Engineer: How does a binder cover a patch of small, oily helical side chains while also satisfying the charged groups around its edge? That is the problem posed by this target, a YdhG-like domain-containing protein from Bacilli.

The target sequence is: MTKAITTVDQYIAAAPAERQATLKKVRQTIKAVLPEAVEKISYQMPTYHQGETIVHFACAKQHLGFYPTPSAITAFQEDLQPYKTSKGAVQFPFAQPIPYELIAVMTAWRLAEVKNKHA

The starting nanobody is: QVQLQESGGGLVQAGGSLRLSCAASGYTSDIYNTAWYRQAPGKEREFVAAISTNGGTDYADSVKGRFTISRDNAKNTVYLQMNSLKPEDTAVYYCAALVELGSRFRLYWGQGTQVTVSS

Backbone model:
């Protein structure tokens, strides 16, 4: 009987073994940017909340899904040109190097945007 | 620009303590957070600890309870107090700062300081 995934530790442990190292590094990248954020599972995804939801990520079969909200996708569209994007998400293929520094700067941009809304 | 300089590394016996310093200079008022990473020979660089401008902290599981990150705003310096050191803590330790430049974020790295823990 499979238990519900309620923590990011459980989410990563349930992912395919070949993806777990990448997911841990994505997690650490976000945590380094957001040491005050609450880490939780929302919408069945690792989620980082500080004032409001900052980012999510998800492990799909062939890509890492990164969900930094529509405003971040628009603000970083030049940097995201090589990747498939939608309104609030970008796909980073596992077959290519994951752009950890881009994830970090987009995450920081989102936190700054949230802080500016509430200033 | 922001420049980061680590110090305080060295050789220490297992069970001992060291305090690393990360001194920041330049446009330091634009620093959003500071983090410590480490890289052992033949391994990937890994997250150790982070501190935000508001004093929020987060730690890698492998160092929780042994390492403490702190900041002295008057000296623009972030510290990593490392207690109960183990041979597994042997690595080059890097500090990194996430800096807001206008509407963009940029990650700056120090040059690293060697920590060697002998058994």
């Amino acid at each position: 009987m499979t238990k519900a995934i309620t923590t990011v530790d459980q989410y990563i442990a349930a992912a395919p073994a070949e993806r777990q190292a990448t997911l841990k590094k994505v997690r650490q990248t976000i945590k380094a940017v957001l040491p005050e954020a609450v880490e939780k599972i929302s919408y069945q995804m690792p989620t980082y909340h500080q004032g409001e939801t900052i980012v999510h990520f998800a492990c799909a079969k062939q890509h890492l899904g990164f969900y930094p909200t529509p405003s971040a996708i628009t603000a970083f569209q030049e940097d995201l040109q090589p990747y498939k994007t939608s309104k609030g998400a970008v796909q980073f293929p596992f077959a290519q190097p994951i752009p950890y520094e881009l994830i970090a700067v987009m995450t920081a941009w989102r936190l700054a945007e949230v802080k500016n809304k509430h200033a | 620009q922001v420049q980061l300089q680590e110090s305080g590394g060295g050789l220490v016996q297992a069970g001992g303590s060291l305090r690393l310093s990360c001194a920041a200079s330049g446009y330091t008022s634009d620093i959003y957070n500071t983090a410590w990473y480490r890289q052992a020979p033949g391994k990937e660089r890994e997250f150790v600890a982070a501190i935000s401008t508001n004093g929020g902290t987060d730690y890698a599981d492998s160092v929780k309870g042994r390492f403490t990150i702190s900041r002295d705003n008057a000296k623009n310096t972030v510290y990593l107090q490392m207690n109960s050191l183990k041979p597994e803590d042997t690595a080059v330790y890097y500090c990194a700062a996430l800096v807001e430049l206008g509407s963009r974020f940029r990650l700056y790295w120090g040059q690293g300081t060697q920590v060697t823990v002998s058994s």

Analyst: Every structure and effect here is a prediction, and none rests on a binding measurement. Numbering is sequential along each chain, with no antibody scheme. The nanobody meets the target with its three binding loops, CDR1 to CDR3, and part of its framework. Each step is compared with the template, meaning the best design so far.

Engineer: Take Ser103Arg/Arg104Glu in CDR3. The serine only grazes target Trp109, and the arginine target Ala75.

Analyst: The pair ranks lower and is set aside. No reliable bound arrangement emerges, and such faint original contacts do not explain the loss.

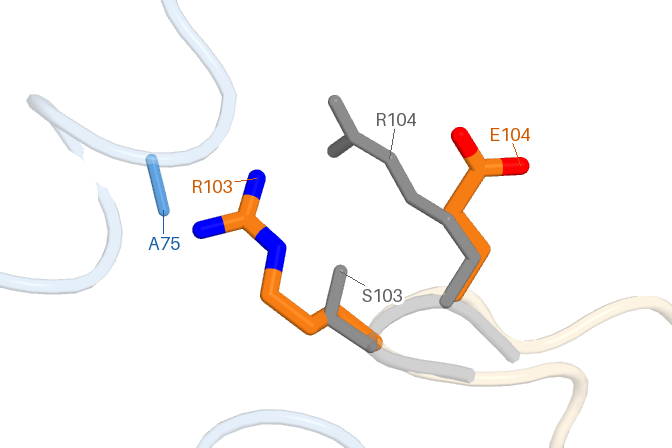
Ser103Arg/Arg104Glu is shown with target Ala75, with old side chains gray, new ones orange and target residues blue. In every panel, a dashed line is a polar contact in that particular model; the text counts only contacts that most of the models share.

Engineer: What about Ser103Ile/Phe105Met? Ser103 is marginal, while the ring of Phe105, also in CDR3, lies against target Val105, Ala108, Trp109 and Ala112.

Analyst: That is expected to reduce affinity greatly, and the binder's placement becomes uncertain. Flexible methionine may cover this helical face less well than a flat ring, though the isoleucine could also contribute.

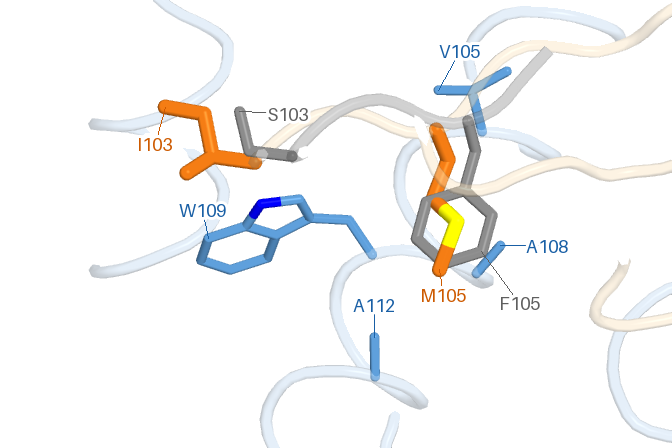
Ser103Ile/Phe105Met is shown with target Val105, Ala108, Trp109 and Ala112.

Engineer: And Phe105Trp alone, replacing the ring on that same patch with a larger one?

Analyst: It is inferior by the score, so phenylalanine stays. The new contacts cannot be assigned, but aromatic character is apparently not enough, and the ring's size or shape probably matters.

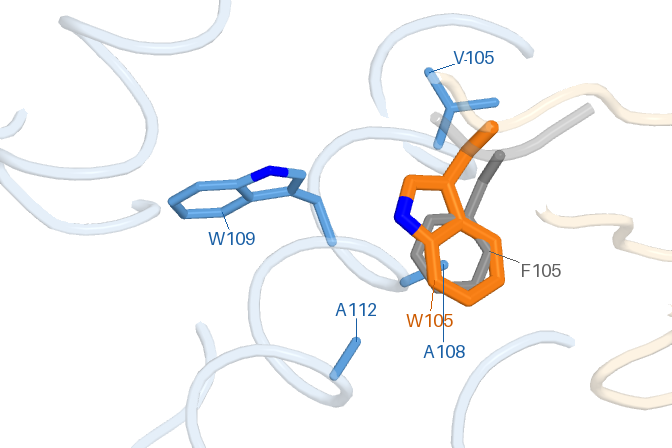
Phe105Trp appears beside target Val105, Ala108, Trp109 and Ala112.

Engineer: In CDR2, Ser52 hydrogen-bonds to Glu36 in a target loop. What does Ser52Met do?

Analyst: The variant ranks lower, with no dependable model of the complex. Methionine removes the hydroxyl and adds length, and I suspect it crowds the place where the two loops meet.

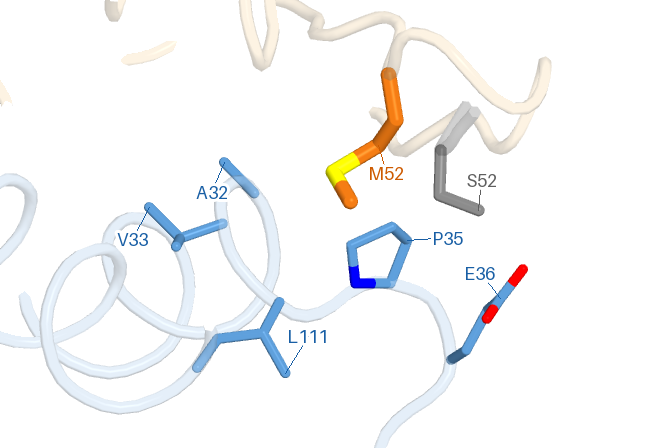
Ser52Met is drawn among target Ala32, Val33, Pro35, Glu36 and Leu111.

Engineer: Nearby, the binder's Gly56 bonds to target Glu36 through its backbone. How does Gly56Ala fare?

Analyst: It is far inferior by the score, and its binding geometry is unresolved. Glycine allows backbone angles that other residues resist, so even an added methyl may distort the turn that faces the glutamate.

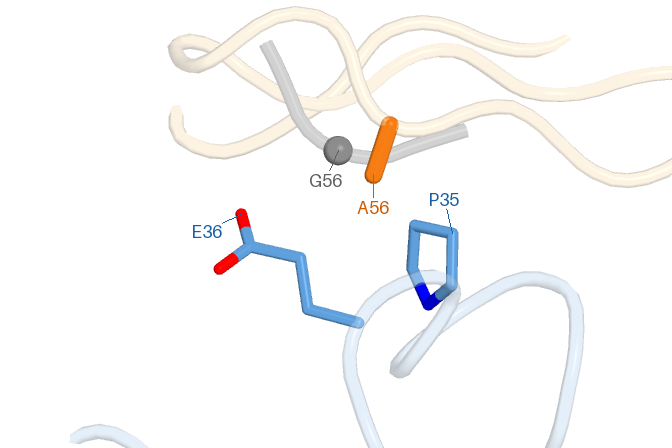
Gly56Ala is shown with target Pro35 and Glu36.

Engineer: Ala50 in CDR2 rests against target Ala32 and Pro35. What happens with Ala50Phe?

Analyst: A large reduction in affinity is expected. The variant has no convincing fit, plausibly because a phenyl ring cannot enter a space suited to a methyl without pushing the proteins apart.

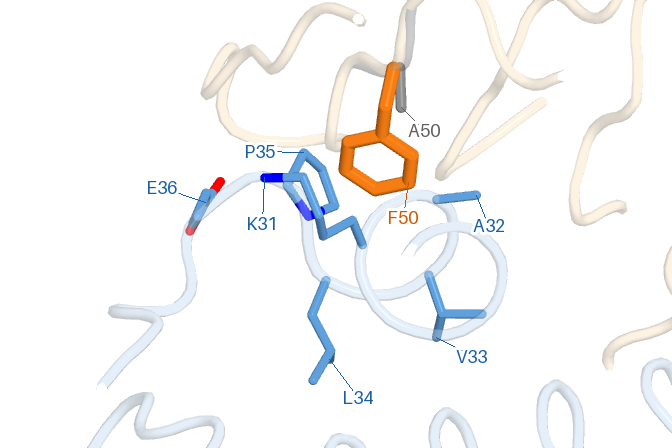
Ala50Phe is laid onto the earlier design's pose, with target Lys31, Ala32, Val33, Leu34, Pro35 and Glu36.

Engineer: Gly55Glu puts a charge into CDR2, where the glycine just brushes target Glu36. Does the ranking move?

Analyst: It stays about level, and the template is kept. The new glutamate also makes only glancing contact with target Glu36, so it may point toward solvent, keeping the like charges apart.

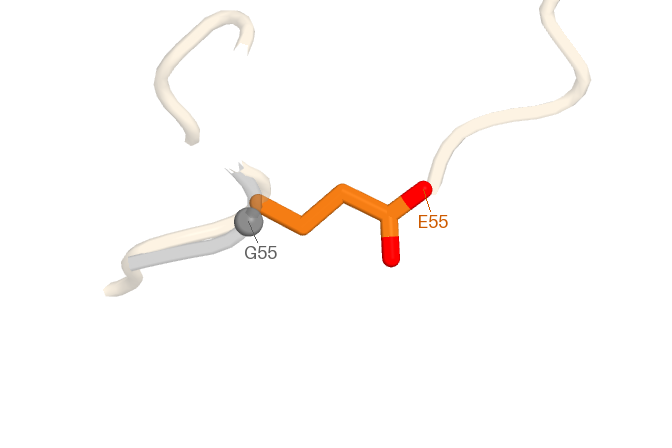
Gly55Glu is shown with no target residue close enough to draw.

Engineer: Consider Leu98Trp/Arg104Ile in CDR3. The leucine sits against target Val33 and Ala108, and the arginine skims target Ala75.

Analyst: This step ranks much lower and yields no trustworthy complex. Tryptophan may be too large for the space between those helical residues, but its effect cannot be separated from the loss of arginine.

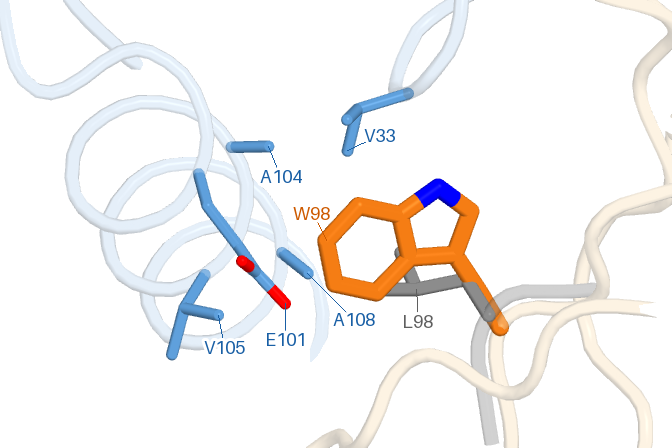
Leu98Trp is drawn with target Val33, Glu101, Ala104, Val105 and Ala108.

Engineer: And Leu98Thr, putting a smaller, more polar residue where leucine meets target Val33 and Ala108?

Analyst: Predicted affinity is essentially unchanged, and the template keeps leucine. Threonine reaches both target residues only lightly, which suggests that this position tolerates looser packing.

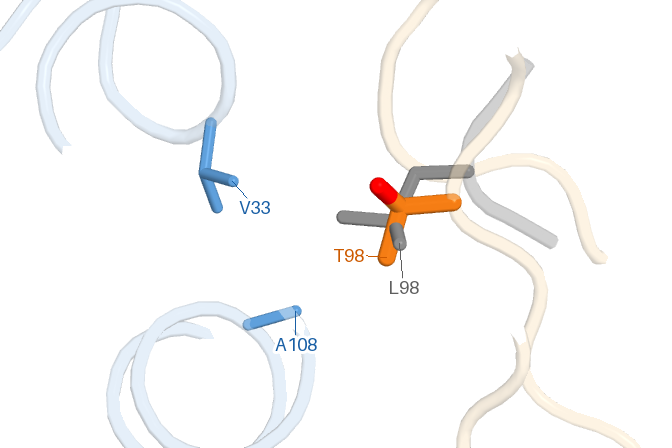
Leu98Thr appears with target Val33 and Ala108.

Engineer: Asn54His/Phe105Thr spans two loops. The CDR2 asparagine lightly touches target Glu36 and Lys115, while the phenylalanine covers the helical patch around target Ala108.

Analyst: By the score it is far inferior, and where it would sit is unclear. Small, polar threonine probably cannot replace the ring's broad nonpolar contact, although the histidine may share the blame.

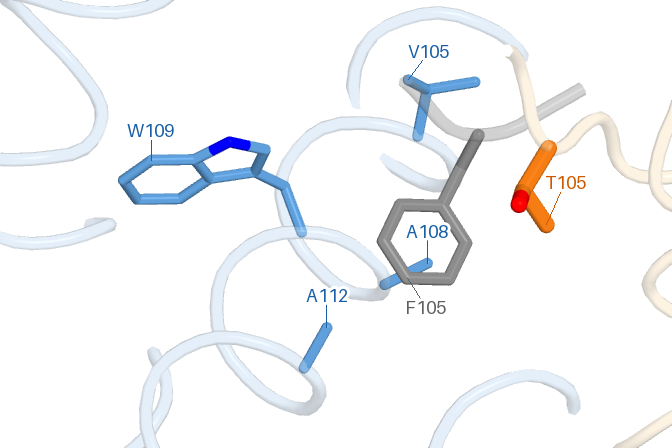
Phe105Thr is shown with target Val105, Ala108, Trp109 and Ala112.

Engineer: What of Ser103Trp/Phe105Met? It replaces the serine at the edge of target Trp109 and the phenylalanine on that same patch.

Analyst: It ranks far lower, again without a settled placement, so the starting design remains the template. A ring at binder position 103 apparently does not make up for the one removed at 105, and could be a burden itself.

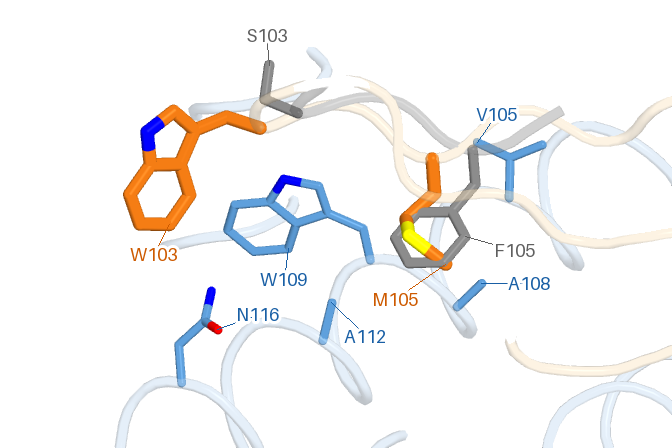
Ser103Trp/Phe105Met is drawn with target Val105, Ala108, Trp109, Ala112 and Asn116.

Engineer: What of Asn54Ser/Leu98Ile? The asparagine brushes target Glu36 and Lys115, and the leucine lies against target Val33 and Ala108.

Analyst: This is expected to enhance affinity greatly, and it becomes the template. Ser54 hydrogen-bonds to target Glu36, and Ile98 adds target Ala104 to the leucine's contacts. Meanwhile, binder Asn33 loses its bond to the backbone of target Val33, and binder Phe105 loses its packing with target Val105. The new hydrogen bond, a closer fit of the differently branched isoleucine, or both may outweigh those losses. Neither change can take sole credit.

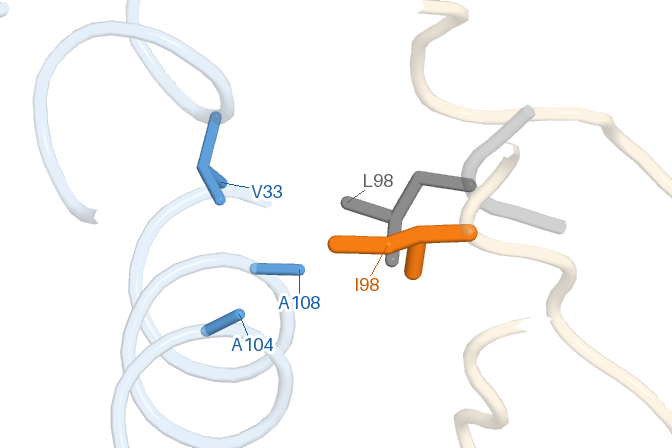
Leu98Ile appears with target Val33, Ala104 and Ala108.

Engineer: In this template, Ser52 rests on target Pro35 and still bonds to target Glu36. How does Ser52Gly compare?

Analyst: It is superior by the score and is carried forward. Glycine hardly contacts either residue, but its neighbors adjust. Binder Ser54 trades its earlier bond to target Glu36 for one from its backbone, binder Gly55 adds another backbone bond to that glutamate, and binder Thr53 bonds to target Lys115. Removing the side chain likely lets the loop close around the carboxylate, and a need for room would also fit the methionine result.

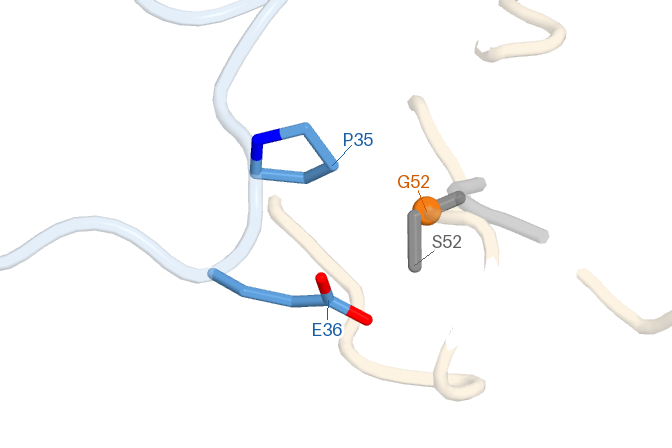
Ser52Gly is shown with target Pro35 and Glu36.

Engineer: Then take Thr53Arg/Ser54His/Gly56Ala. The threonine bonds to target Lys115, and the other two offer their backbones to target Glu36.

Analyst: The combination ranks much lower and is dropped, with no credible bound structure. Gly56Ala was strongly unfavorable alone in the earlier template and may suffice here. Arginine next to the target's lysine could add repulsion.

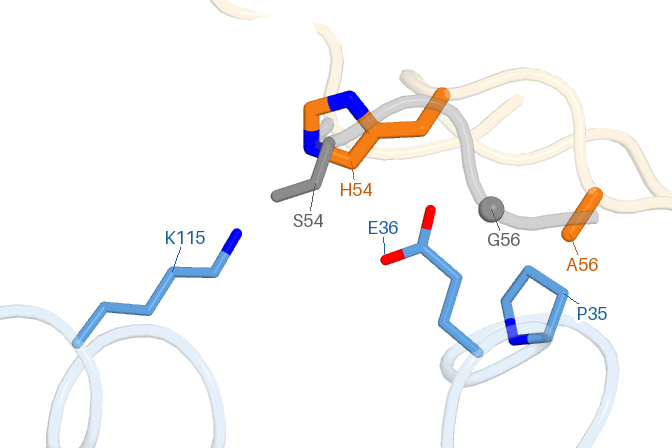
Ser54His/Gly56Ala is drawn with target Pro35, Glu36 and Lys115.

Engineer: How about Asp30Gly/Tyr32Thr/Arg106Lys? In CDR1, Asp30 has no persistent contact and Tyr32 leans on target Ala112. In CDR3, Arg106 grazes target Val105.

Analyst: It ranks higher, and all three changes enter the template. Neither Gly30 nor Thr32 holds a lasting contact, and Lys106 grazes the target as the arginine did. The contacts do not explain the gain, and no single change is isolated.

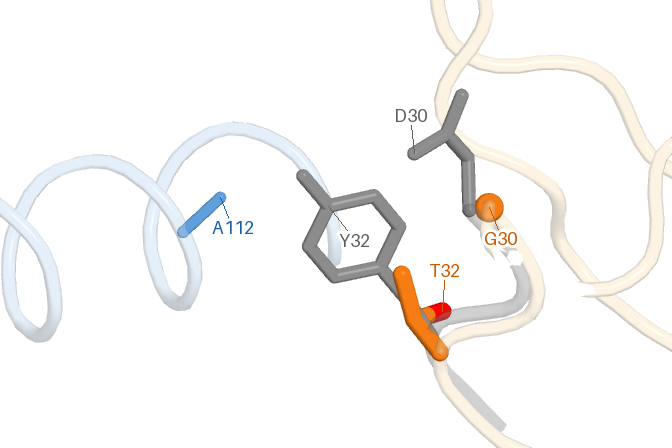
Asp30Gly/Tyr32Thr appears with target Ala112.

Engineer: Consider Asn33His/Gly52Leu/Gly55Ala. Asn33 in CDR1 bonds to the backbone of target Ala32, Gly52 skims target Pro35 and Glu36, and Gly55 gives that glutamate a backbone bond.

Analyst: This step is expected to reduce affinity sharply, so the template stands. His33 bonds to the backbone of target Val33 and presses against target Val33 and Ala108, Leu52 meets target Pro35, and Ala55 has no stable contact. The backbone of binder Ser103 gains a bond to target Trp109, and the binder's own Trp109 contacts target Glu101.

However, binder Ala50 leaves target Pro35, and binder Thr53 and Ser54 lose their bonds to target Lys115 and Glu36, respectively. The new contacts seem not to repay the disruption of CDR2, which the bulky leucine may help cause.

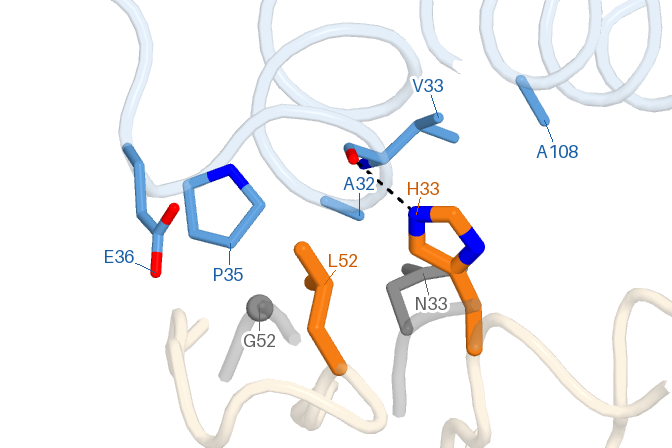
Asn33His/Gly52Leu is shown with target Ala32, Val33, Pro35, Glu36 and Ala108.

Engineer: Asp58 in CDR2 forms a salt bridge with target Lys31 and lies against target Pro35. What does Asp58Asn do?

Analyst: It is inferior by the score, so aspartate stays. Asparagine packs against both target residues and bonds to the lysine's backbone, but the salt bridge is gone. Since the two side chains are similar in size, the missing charge is the likely cause.

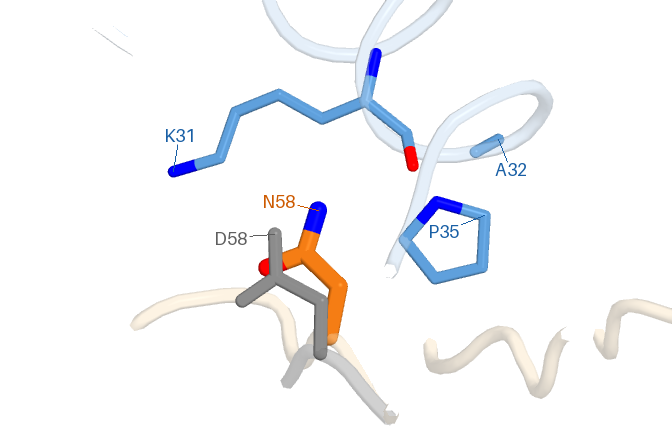
Asp58Asn is drawn with target Lys31, Ala32 and Pro35.

Engineer: And Ser54Asp, where the serine's backbone bonds to target Glu36?

Analyst: The two rank about equally, and serine is retained. Aspartate keeps the backbone bond and gains a salt bridge with target Lys115, but it also brings negative charge close to target Glu36. Attraction and repulsion may roughly cancel.

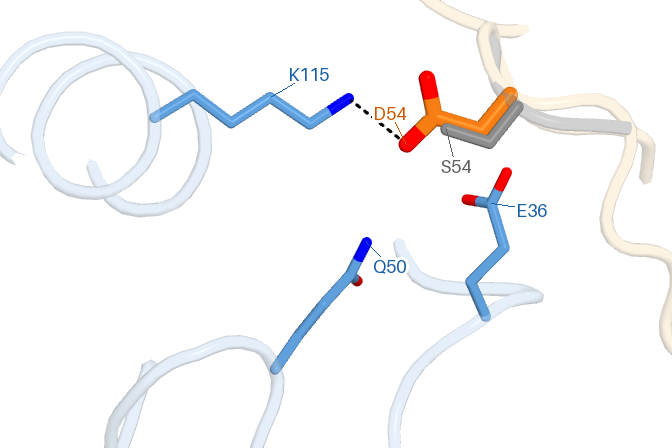
Ser54Asp appears with target Glu36, Gln50 and Lys115.

Engineer: Which design is best overall?

Analyst: The template carrying Asp30Gly/Tyr32Thr/Ser52Gly/Asn54Ser/Leu98Ile/Arg106Lys. It ranks far higher than the start, and its interface is predicted with confidence.

Its sequence is: QVQLQESGGGLVQAGGSLRLSCAASGYTSGITNTAWYRQAPGKEREFVAAIGTSGGTDYADSVKGRFTISRDNAKNTVYLQMNSLKPEDTAVYYCAAIVELGSRFKLYWGQGTQVTVSS

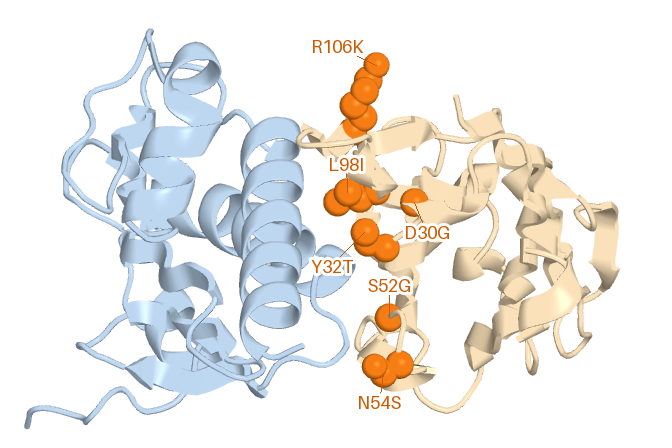
The whole final complex is shown with the target pale blue, the binder pale orange and the side chains that differ from the start as orange spheres.

Engineer: So what does this target want from a binder?

Analyst: On the helices, the predictions favor nonpolar side chains of matched size. Binder Phe105 covers target Val105, Ala108, Trp109 and Ala112 in the final model, and every variant replacing it ranks lower. Binder Ile98 fits against target Val33, Ala104 and Ala108.

At the target's loop, they favor a compact CDR2, with alanine at 50 and glycine at 52 and 56. The backbone of binder residues 54 to 56 then holds target Glu36, while Thr53 bonds to target Lys115 and a negative charge at 58 pairs with target Lys31.

Other contacts complete the modelled interface but are not tested individually: binder Asn33 with the backbone of target Ala32, binder Glu44 with target Lys25, binder Phe47 with target Gln28 and Ala32, and binder Leu107 with target Glu101.

The predictions argue against bulk at binder positions 50 and 52, even a methyl at 56, neutralizing 58, and tryptophan at 105 or, less certainly, 98. They favor preserving the backbone bonds around target Glu36 over adding contacts elsewhere at their expense.